The target is a CRM domain-containing protein from Opitutae.

Target sequence: MNRASPGKVRKNLKSIAKTRPVDVKVGKRGITRALLLEVRKPLDKDGIVKVSLNAKKQIRIDQAKELEEELQAELISMIGKTASFARES

Starting minibinder sequence: HEEEEERKKELNRLVDDAEIVMRRADELIDKFEEGGGESENAEEIEDLYDRAFDLFELFTKEAHYGNLEPARRILEEIIRLYEKIRELL

Backbone model:
Amino acid sequence: MNRASPGKVRKNLKSIAKTRPVDVKVGKRGITRALLLEVRKPLDKDGIVKVSLNAKKQIRIDQAKELEEELQAELISMIGKTASFARES
Amino acid sequence: HEEEEERKKELNRLVDDAEIVMRRADELIDKFEEGGGESENAEEIEDLYDRAFDLFELFTKEAHYGNLEPARRILEEIIRLYEKIRELL
């Protein structure tokens, strides 16, 4: 019985992220507890979540890092103002 | 049958191209901002980038639903915006 390797699973998630529509948009209030609850739902359900970060680049990088830490998730793609995260397991 | 496979292959090519163009736009904006962002065209450059990103989100949605011709037209506009950013730099 063959199991999919971790690297192959990660490649599939990156492919899925390419066309996944944005799940949550980060607003002017930034990363709030309410936002984290919204982001966790698709992450728990689908193993992946895509967020739109409406800020300048350095702030977007900081927000993506904060999301990784708060969600215990891995940033798998960041293109333009979007960031996609996969559930760590 | 074979026509649907060709549509799917073309759509995947568009997705790859859109990612490449958007990454290159990100790189241009990164370098522009690292140089202090001091250009008489700075506001227009930022507006063009924001427009390109909005189109990239729309492109992603059209590609998600398999809408080849709308996705192609949006990608063509993203490319035109990218080229205009390059000209203003």

All structures and binding changes here were computed rather than measured, and reflect how a structure prediction model scored each variant's interface.

Trial 1 made E57F/T60S in the binder's second helix. Glu57 had hydrogen-bonded to target Ser52, and Thr60 had rested against target Thr19. Predicted affinity fell, and the model could not place the binder reliably. Losing the hydrogen bond or the threonine methyl group may have mattered, but the pair did not separate these effects.

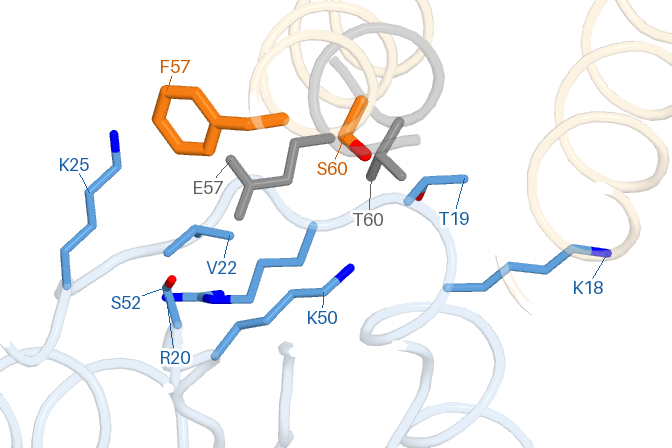
E57F/T60S near target Thr19 and Ser52, with old side chains in gray, new ones in orange and target residues in blue. These views use one predicted model apiece and draw its polar contacts as dashes; only those that persist from model to model count as bonds in the text.

Trial 2 returned to the starting design and made T60M alone, again at the contact with target Thr19. The calculation strongly disfavored it and gave no dependable docking. Long, flexible methionine may have fitted poorly where compact threonine had sat.

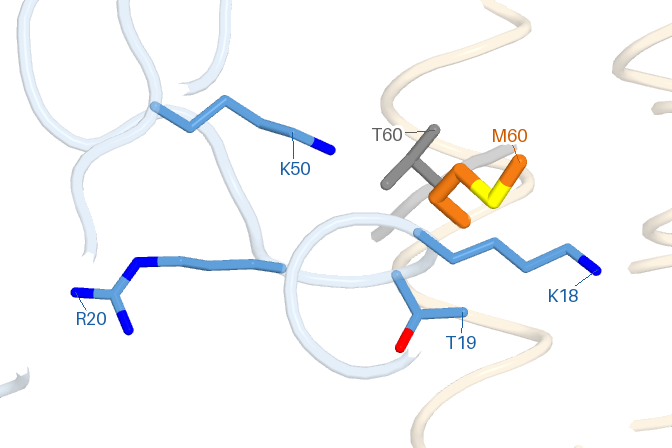
T60M beside target Lys18, Thr19 and Lys50.

In trial 3, F53E/E57N replaced a ring lying across target Gly80, Lys81 and Thr82, along with the hydrogen-bond partner of target Ser52. Computed binding went down. With the binder's position uncertain, nothing showed whether the new glutamate could reach Lys81, or which substitution did the harm.

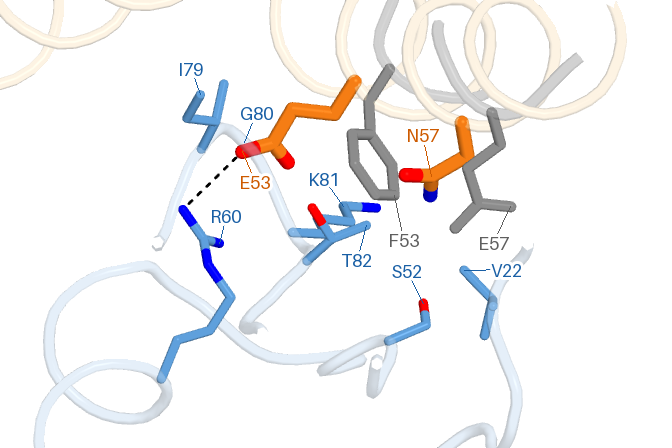
F53E/E57N with target Ser52, Gly80, Lys81 and Thr82.

Trial 4 was T60E/H64E. Both original residues touched target Thr19, and His64 also hydrogen-bonded to its backbone and leaned on target Pro21. The pair was predicted to be severely damaging, and no clear complex emerged. Carboxylates are costly to strip of water, and probably suited this uncharged threonine and proline patch poorly.

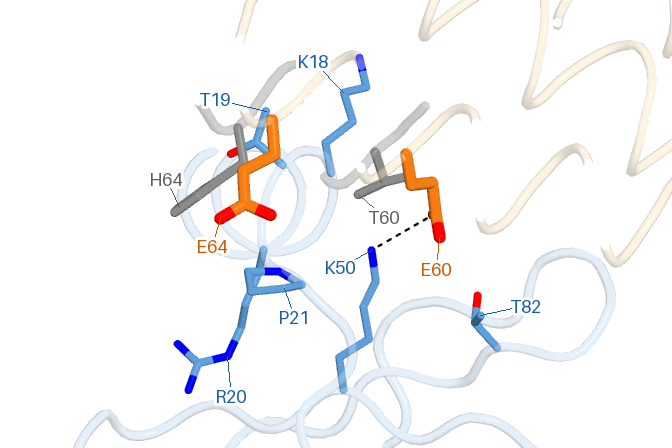
T60E/H64E near target Thr19 and Pro21.

Trial 5, T60Y, put an aromatic ring in place of the threonine next to target Thr19. It was inferior by the score and left the binding mode unresolved. The ring may have been too bulky for the space.

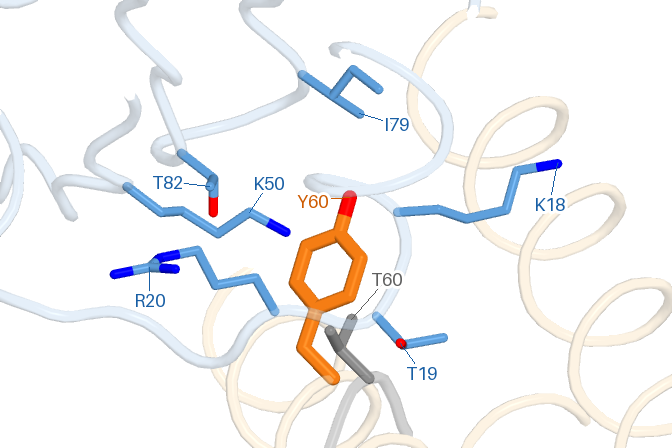
T60Y among target Thr19, Lys50 and Ile79.

Trial 6 made F53S, removing the ring that covered target Gly80, Lys81 and Thr82. Predicted affinity rose sharply, and this became the best design so far. Ser53 touched only Lys81, but its binder neighbors gained contacts: Tyr49 hydrogen-bonded to target Arg60, Asp54 formed a salt bridge with target Lys81, and Glu57 met target Thr82. Phenylalanine had probably been holding the helix away from the target, a reminder that a residue in extensive contact can still be an obstacle.

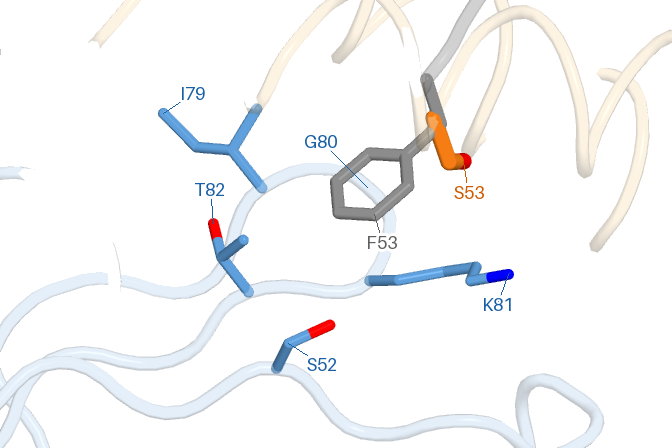
F53S facing target Gly80, Lys81 and Thr82.

Trial 7 added S53N/Y65A to that design. Ser53 lay against target Lys81, while Tyr65 had no consistent partner. The pair was predicted to be tolerated, without a gain, and was not kept. Asn53 touched target Gly80 and Lys81 and hydrogen-bonded to the latter's backbone, while Ala65 made no contact. Binder Tyr49 reached Lys81 and Glu57 paired with target Lys25, but the salt bridge from binder Asp54 disappeared, so gains and losses may have cancelled.

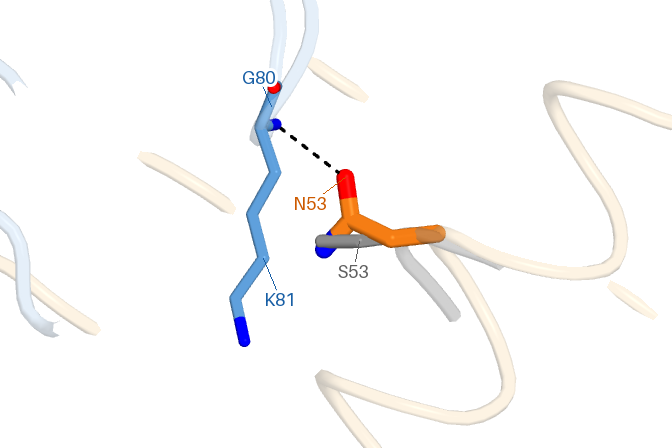
S53N beside target Gly80 and Lys81.

Trial 8 was E57D/H64M. Glu57 touched target Val22 and Thr82 and hydrogen-bonded to target Ser52, while His64 engaged target Pro21 and the Thr19 backbone. Computed binding went down steeply, with no trustworthy placement. Aspartate has a shorter reach and methionine lacks histidine's hydrogen-bonding ring, so either could have been responsible.

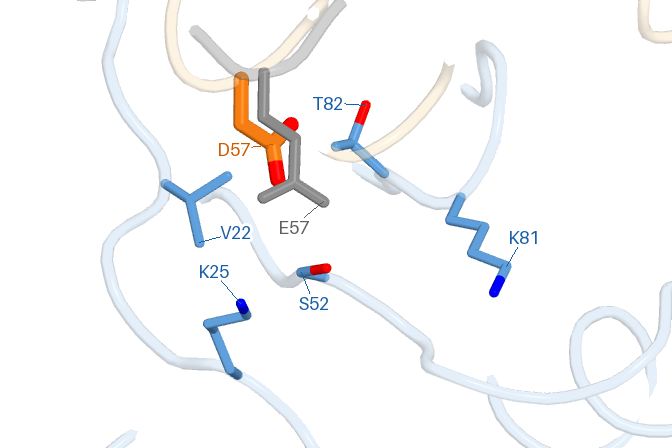
E57D near target Val22, Ser52 and Thr82.

Trial 9, Y49S, shortened the binder residue that hydrogen-bonded to target Arg60. The calculation disfavored it. Ser49 made no lasting contact, probably because its hydroxyl lay too close to the helix to span the gap that tyrosine had crossed.

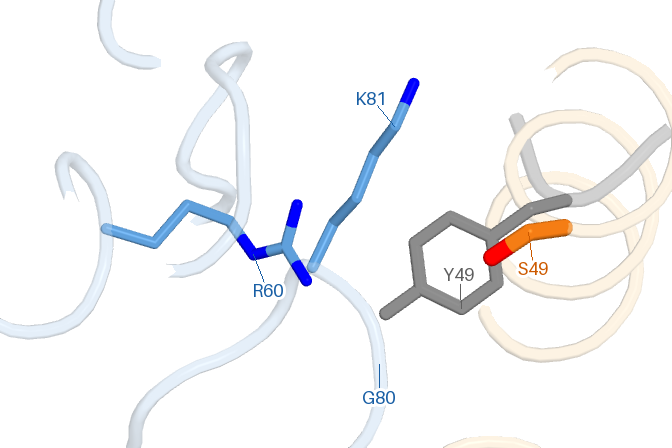
Y49S with target Arg60 and Lys81.

Trial 10 made E19Y/T60D. Glu19, in the binder's first helix, lay against target Lys18 and Ile79, and Thr60 against target Thr19. The variant was far inferior by the score. Yet Tyr19 kept the same partners, Asp60 formed a salt bridge with target Lys50, and binder Met22 gained contact with target Gly80. These contacts did not explain the drop, though the cost of burying an aspartate could have outweighed its salt bridge.

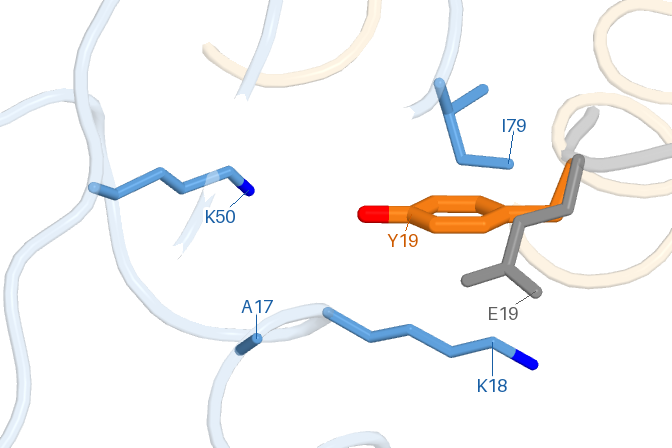
E19Y beside target Lys18 and Ile79.

Trial 11, R80D, reversed a charge in the binder's third helix, at a residue with no regular target contact. Predicted affinity barely moved, and the substitution was dropped. Asp80 also stayed clear of the target. The salt bridge from binder Asp54 to target Lys81 vanished, which suggested that it was dispensable.

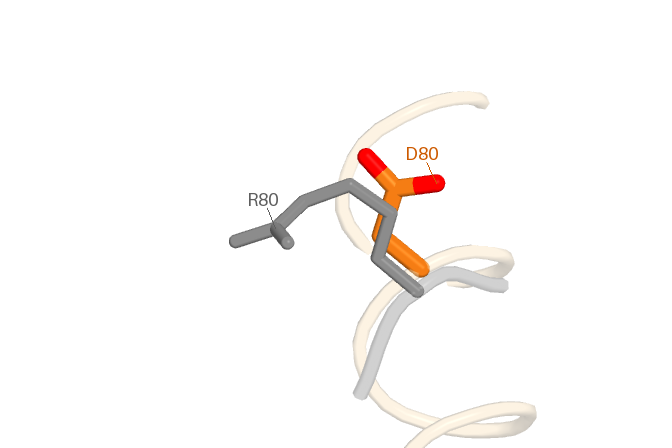
R80D, with no target residue near enough to draw.

Trial 12 made V15L/D26L in the first helix. Val15 nestled against target Lys18 and Thr19, and Asp26 hydrogen-bonded to the backbone of target Gly80. Predicted affinity fell markedly, and the docking became uncertain. Leucine at 26 could not accept that hydrogen bond, and leucine at 15 may have crowded its neighbors; their shares of the loss were unknown.

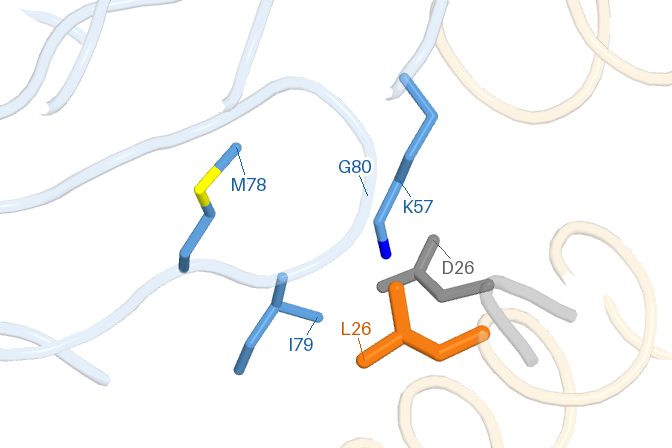
D26L near target Ile79 and Gly80, with the variant overlaid on the earlier design's pose.

In trial 13, D16Q/E57W altered the salt-bridge partner of target Lys18 and the glutamate contacting target Val22, Ser52 and Thr82. This was predicted to be highly damaging, and the model settled on no convincing arrangement. The lost charge pair and the bulk of tryptophan were both plausible causes.

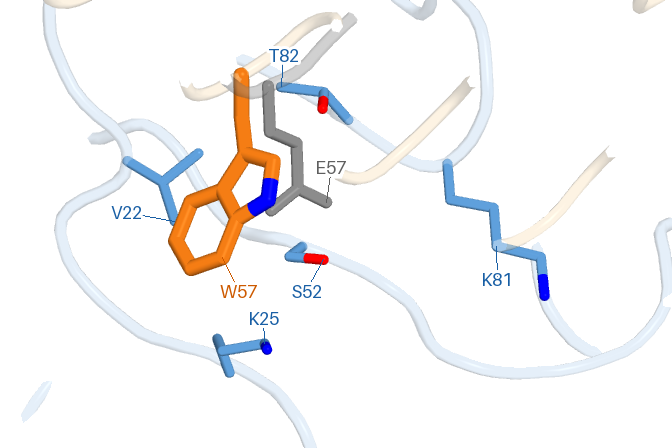
E57W among target Val22, Ser52 and Thr82.

Trial 14 was F56Y/T60L, at binder residues touching target Ile79 and Thr19, respectively. The calculation favored it, and it became the best design so far, with Ser53 retained. Tyr56 kept Ile79 and extended to target Thr82, while Leu60 lay against target Lys50. Binder Glu57 gained a salt bridge to target Lys25, and His64 lost its backbone hydrogen bond. Branched leucine may have suited the nonpolar stem of Lys50 better than methionine or tyrosine could, but the gain might equally have come from Tyr56.

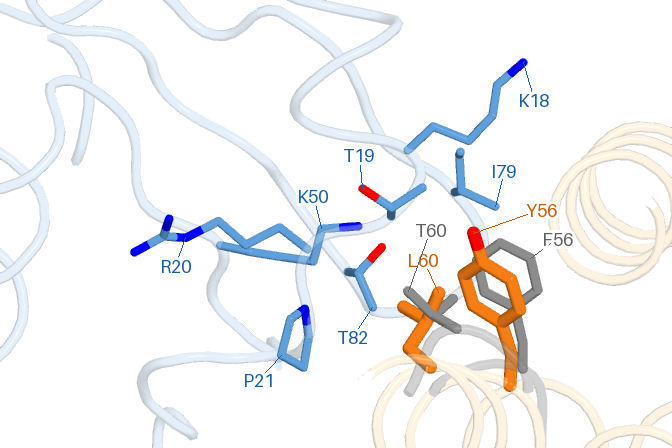
F56Y/T60L with target Thr19, Lys50, Ile79 and Thr82.

Trial 15 added E46H, at a second-helix position without a persistent target partner. Computed binding was essentially unchanged, so Glu46 stayed. Histidine found no partner either, which probably explained the indifference.

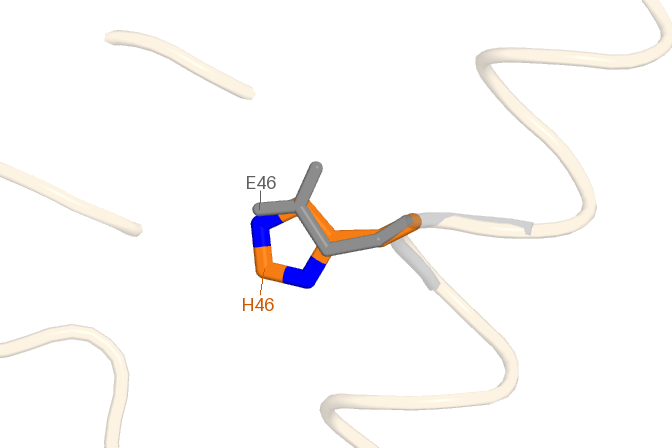
E46H, with no target residue within drawing range.

Trial 16 made E19L/Y56M. Both original residues bordered target Ile79, with Glu19 also touching target Lys18 and Tyr56 touching target Thr82. The calculation heavily disfavored the pair and could not locate the binder with confidence. Losing the flat ring or the negative charge near Lys18 may have undone the fit, even though both replacements were hydrophobic.

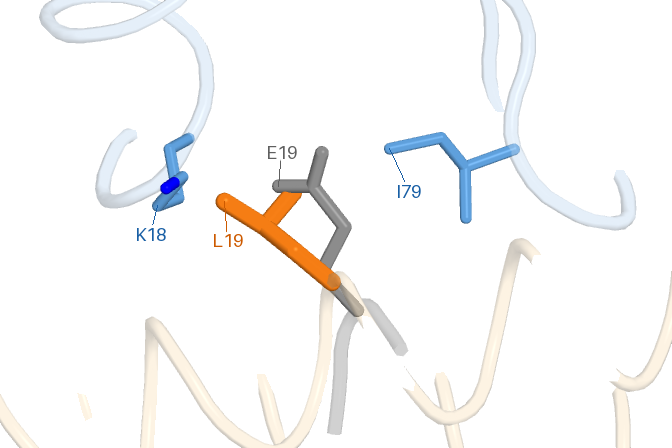
E19L near target Lys18 and Ile79, with the variant superimposed on the earlier design's pose.

Trial 17 was D54S/Y56E. Asp54 formed a salt bridge with target Lys81, and Tyr56 covered target Ile79 and Thr82. Predicted affinity fell a long way. Ser54 lost contact, Glu56 paired with Lys81, and the binder shifted. Its Asp26 left the target Gly80 backbone for target Lys57 and Arg60, and Met22 met Gly80, while Val15 and Glu19 lost target Thr19 and Lys18, respectively. Since the Asp54 bridge had seemed expendable, removing the ring from Ile79 was the likelier cause.

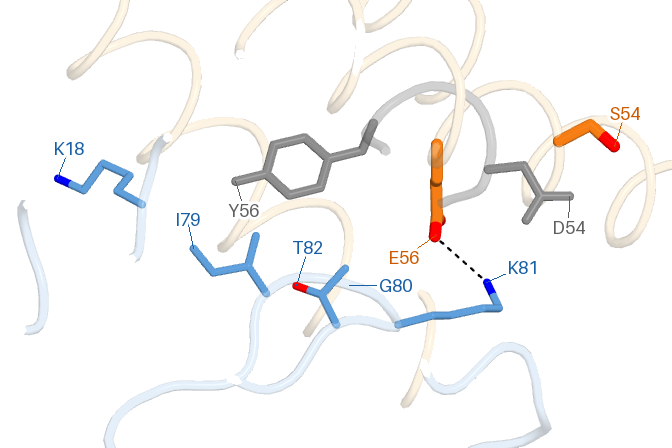
D54S/Y56E with target Ile79, Lys81 and Thr82.

Trial 18 made S53N/E57V. Ser53 touched target Lys81, while Glu57 contacted target Val22 and Thr82, hydrogen-bonded to Ser52 and paired with Lys25. The change was predicted to be advantageous and gave a new best design so far. Asn53 added contact with target Gly80 and a hydrogen bond to the Lys81 backbone, and Val57 touched only Val22. Binder Glu46 formed a salt bridge with target Lys56 and Tyr49 met Lys81, while Glu19 and Met22 lost target Lys18 and Ile79, respectively. A small nonpolar contact may have served better than glutamate's polar ones. Asn53 had brought no gain in trial 7, but in different company, so the credit remained shared.

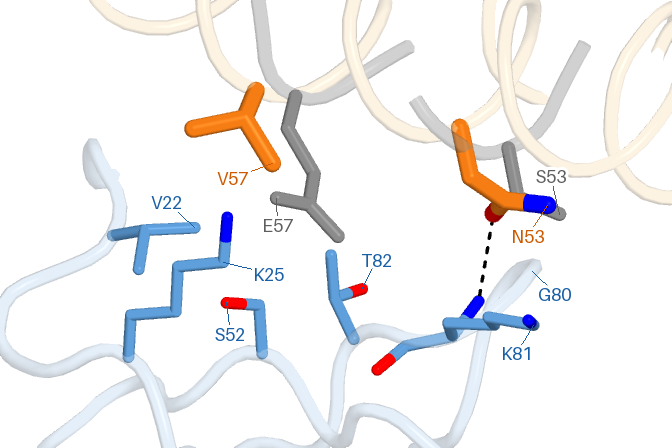
S53N/E57V beside target Val22, Gly80 and Lys81.

Trial 19, I74T, changed a third-helix residue that did not engage the target. It was about equal by the score and was not adopted. Thr74 likewise made no contact, consistent with a position outside the interface.

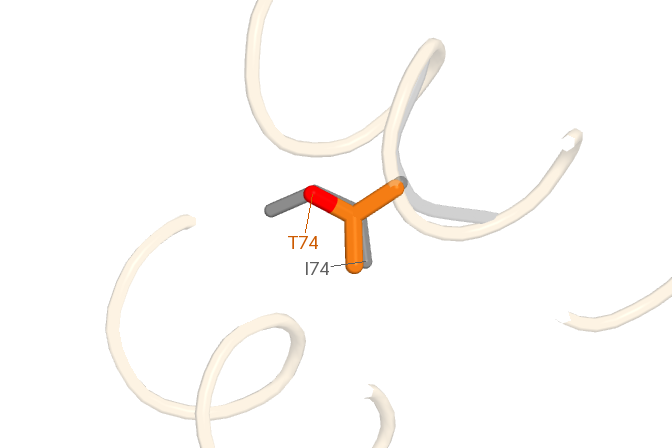
I74T, with no target residue close enough to show.

The best design overall came from trial 18 and carried F53N/F56Y/E57V/T60L. Its modelled interface was confident, and its predicted binding was far better than that of the starting design.

Final sequence: HEEEEERKKELNRLVDDAEIVMRRADELIDKFEEGGGESENAEEIEDLYDRANDLYVLFLKEAHYGNLEPARRILEEIIRLYEKIRELL

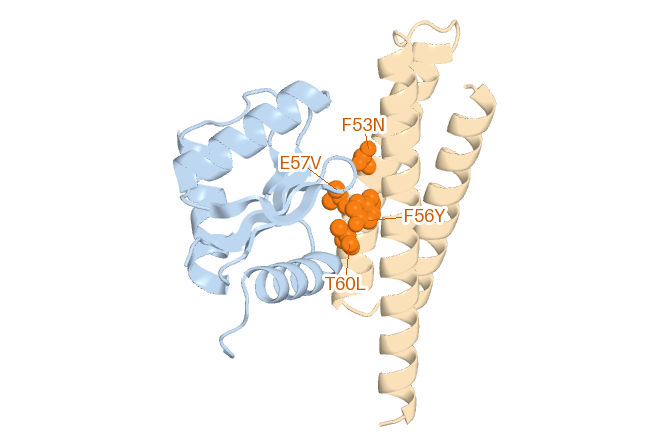
The final complex, with the target in pale blue, the binder in pale orange and side chains that differ from the start as orange spheres.

For this target, the predictions favored a binder whose second helix fitted closely against the stretch from Ile79 to Thr82. That meant a small, neutral polar residue at binder position 53, serine or asparagine, and an aromatic ring at 56 over target Ile79. Tyrosine at 49 supplied the reach to target Arg60 or Lys81. Valine at 57, against target Val22, and leucine at 60 each came in a favored pair, although Leu60 had no steady contact in the final model. His64 remained against target Pro21.

The favored designs also kept the first helix's contacts, although these were only tested in pairs: Val15 at target Lys18 and Thr19, Glu19 at target Ile79, and Asp26 at the target Gly80 backbone. Acidic binder residues complemented the target's lysines, with Asp16 at Lys18, Asp30 at Lys57, Glu46 at Lys56 and Asp50 at Lys81.

The calculations argued against phenylalanine at binder position 53, serine at 49, and methionine or tyrosine at 60. With less certainty, because the substitutions were paired, they disfavored large rings at 57, removal of the ring at 56, and acidic residues at 56, 60 or 64. Even on this lysine-rich surface, a new salt bridge did not guarantee better predicted binding.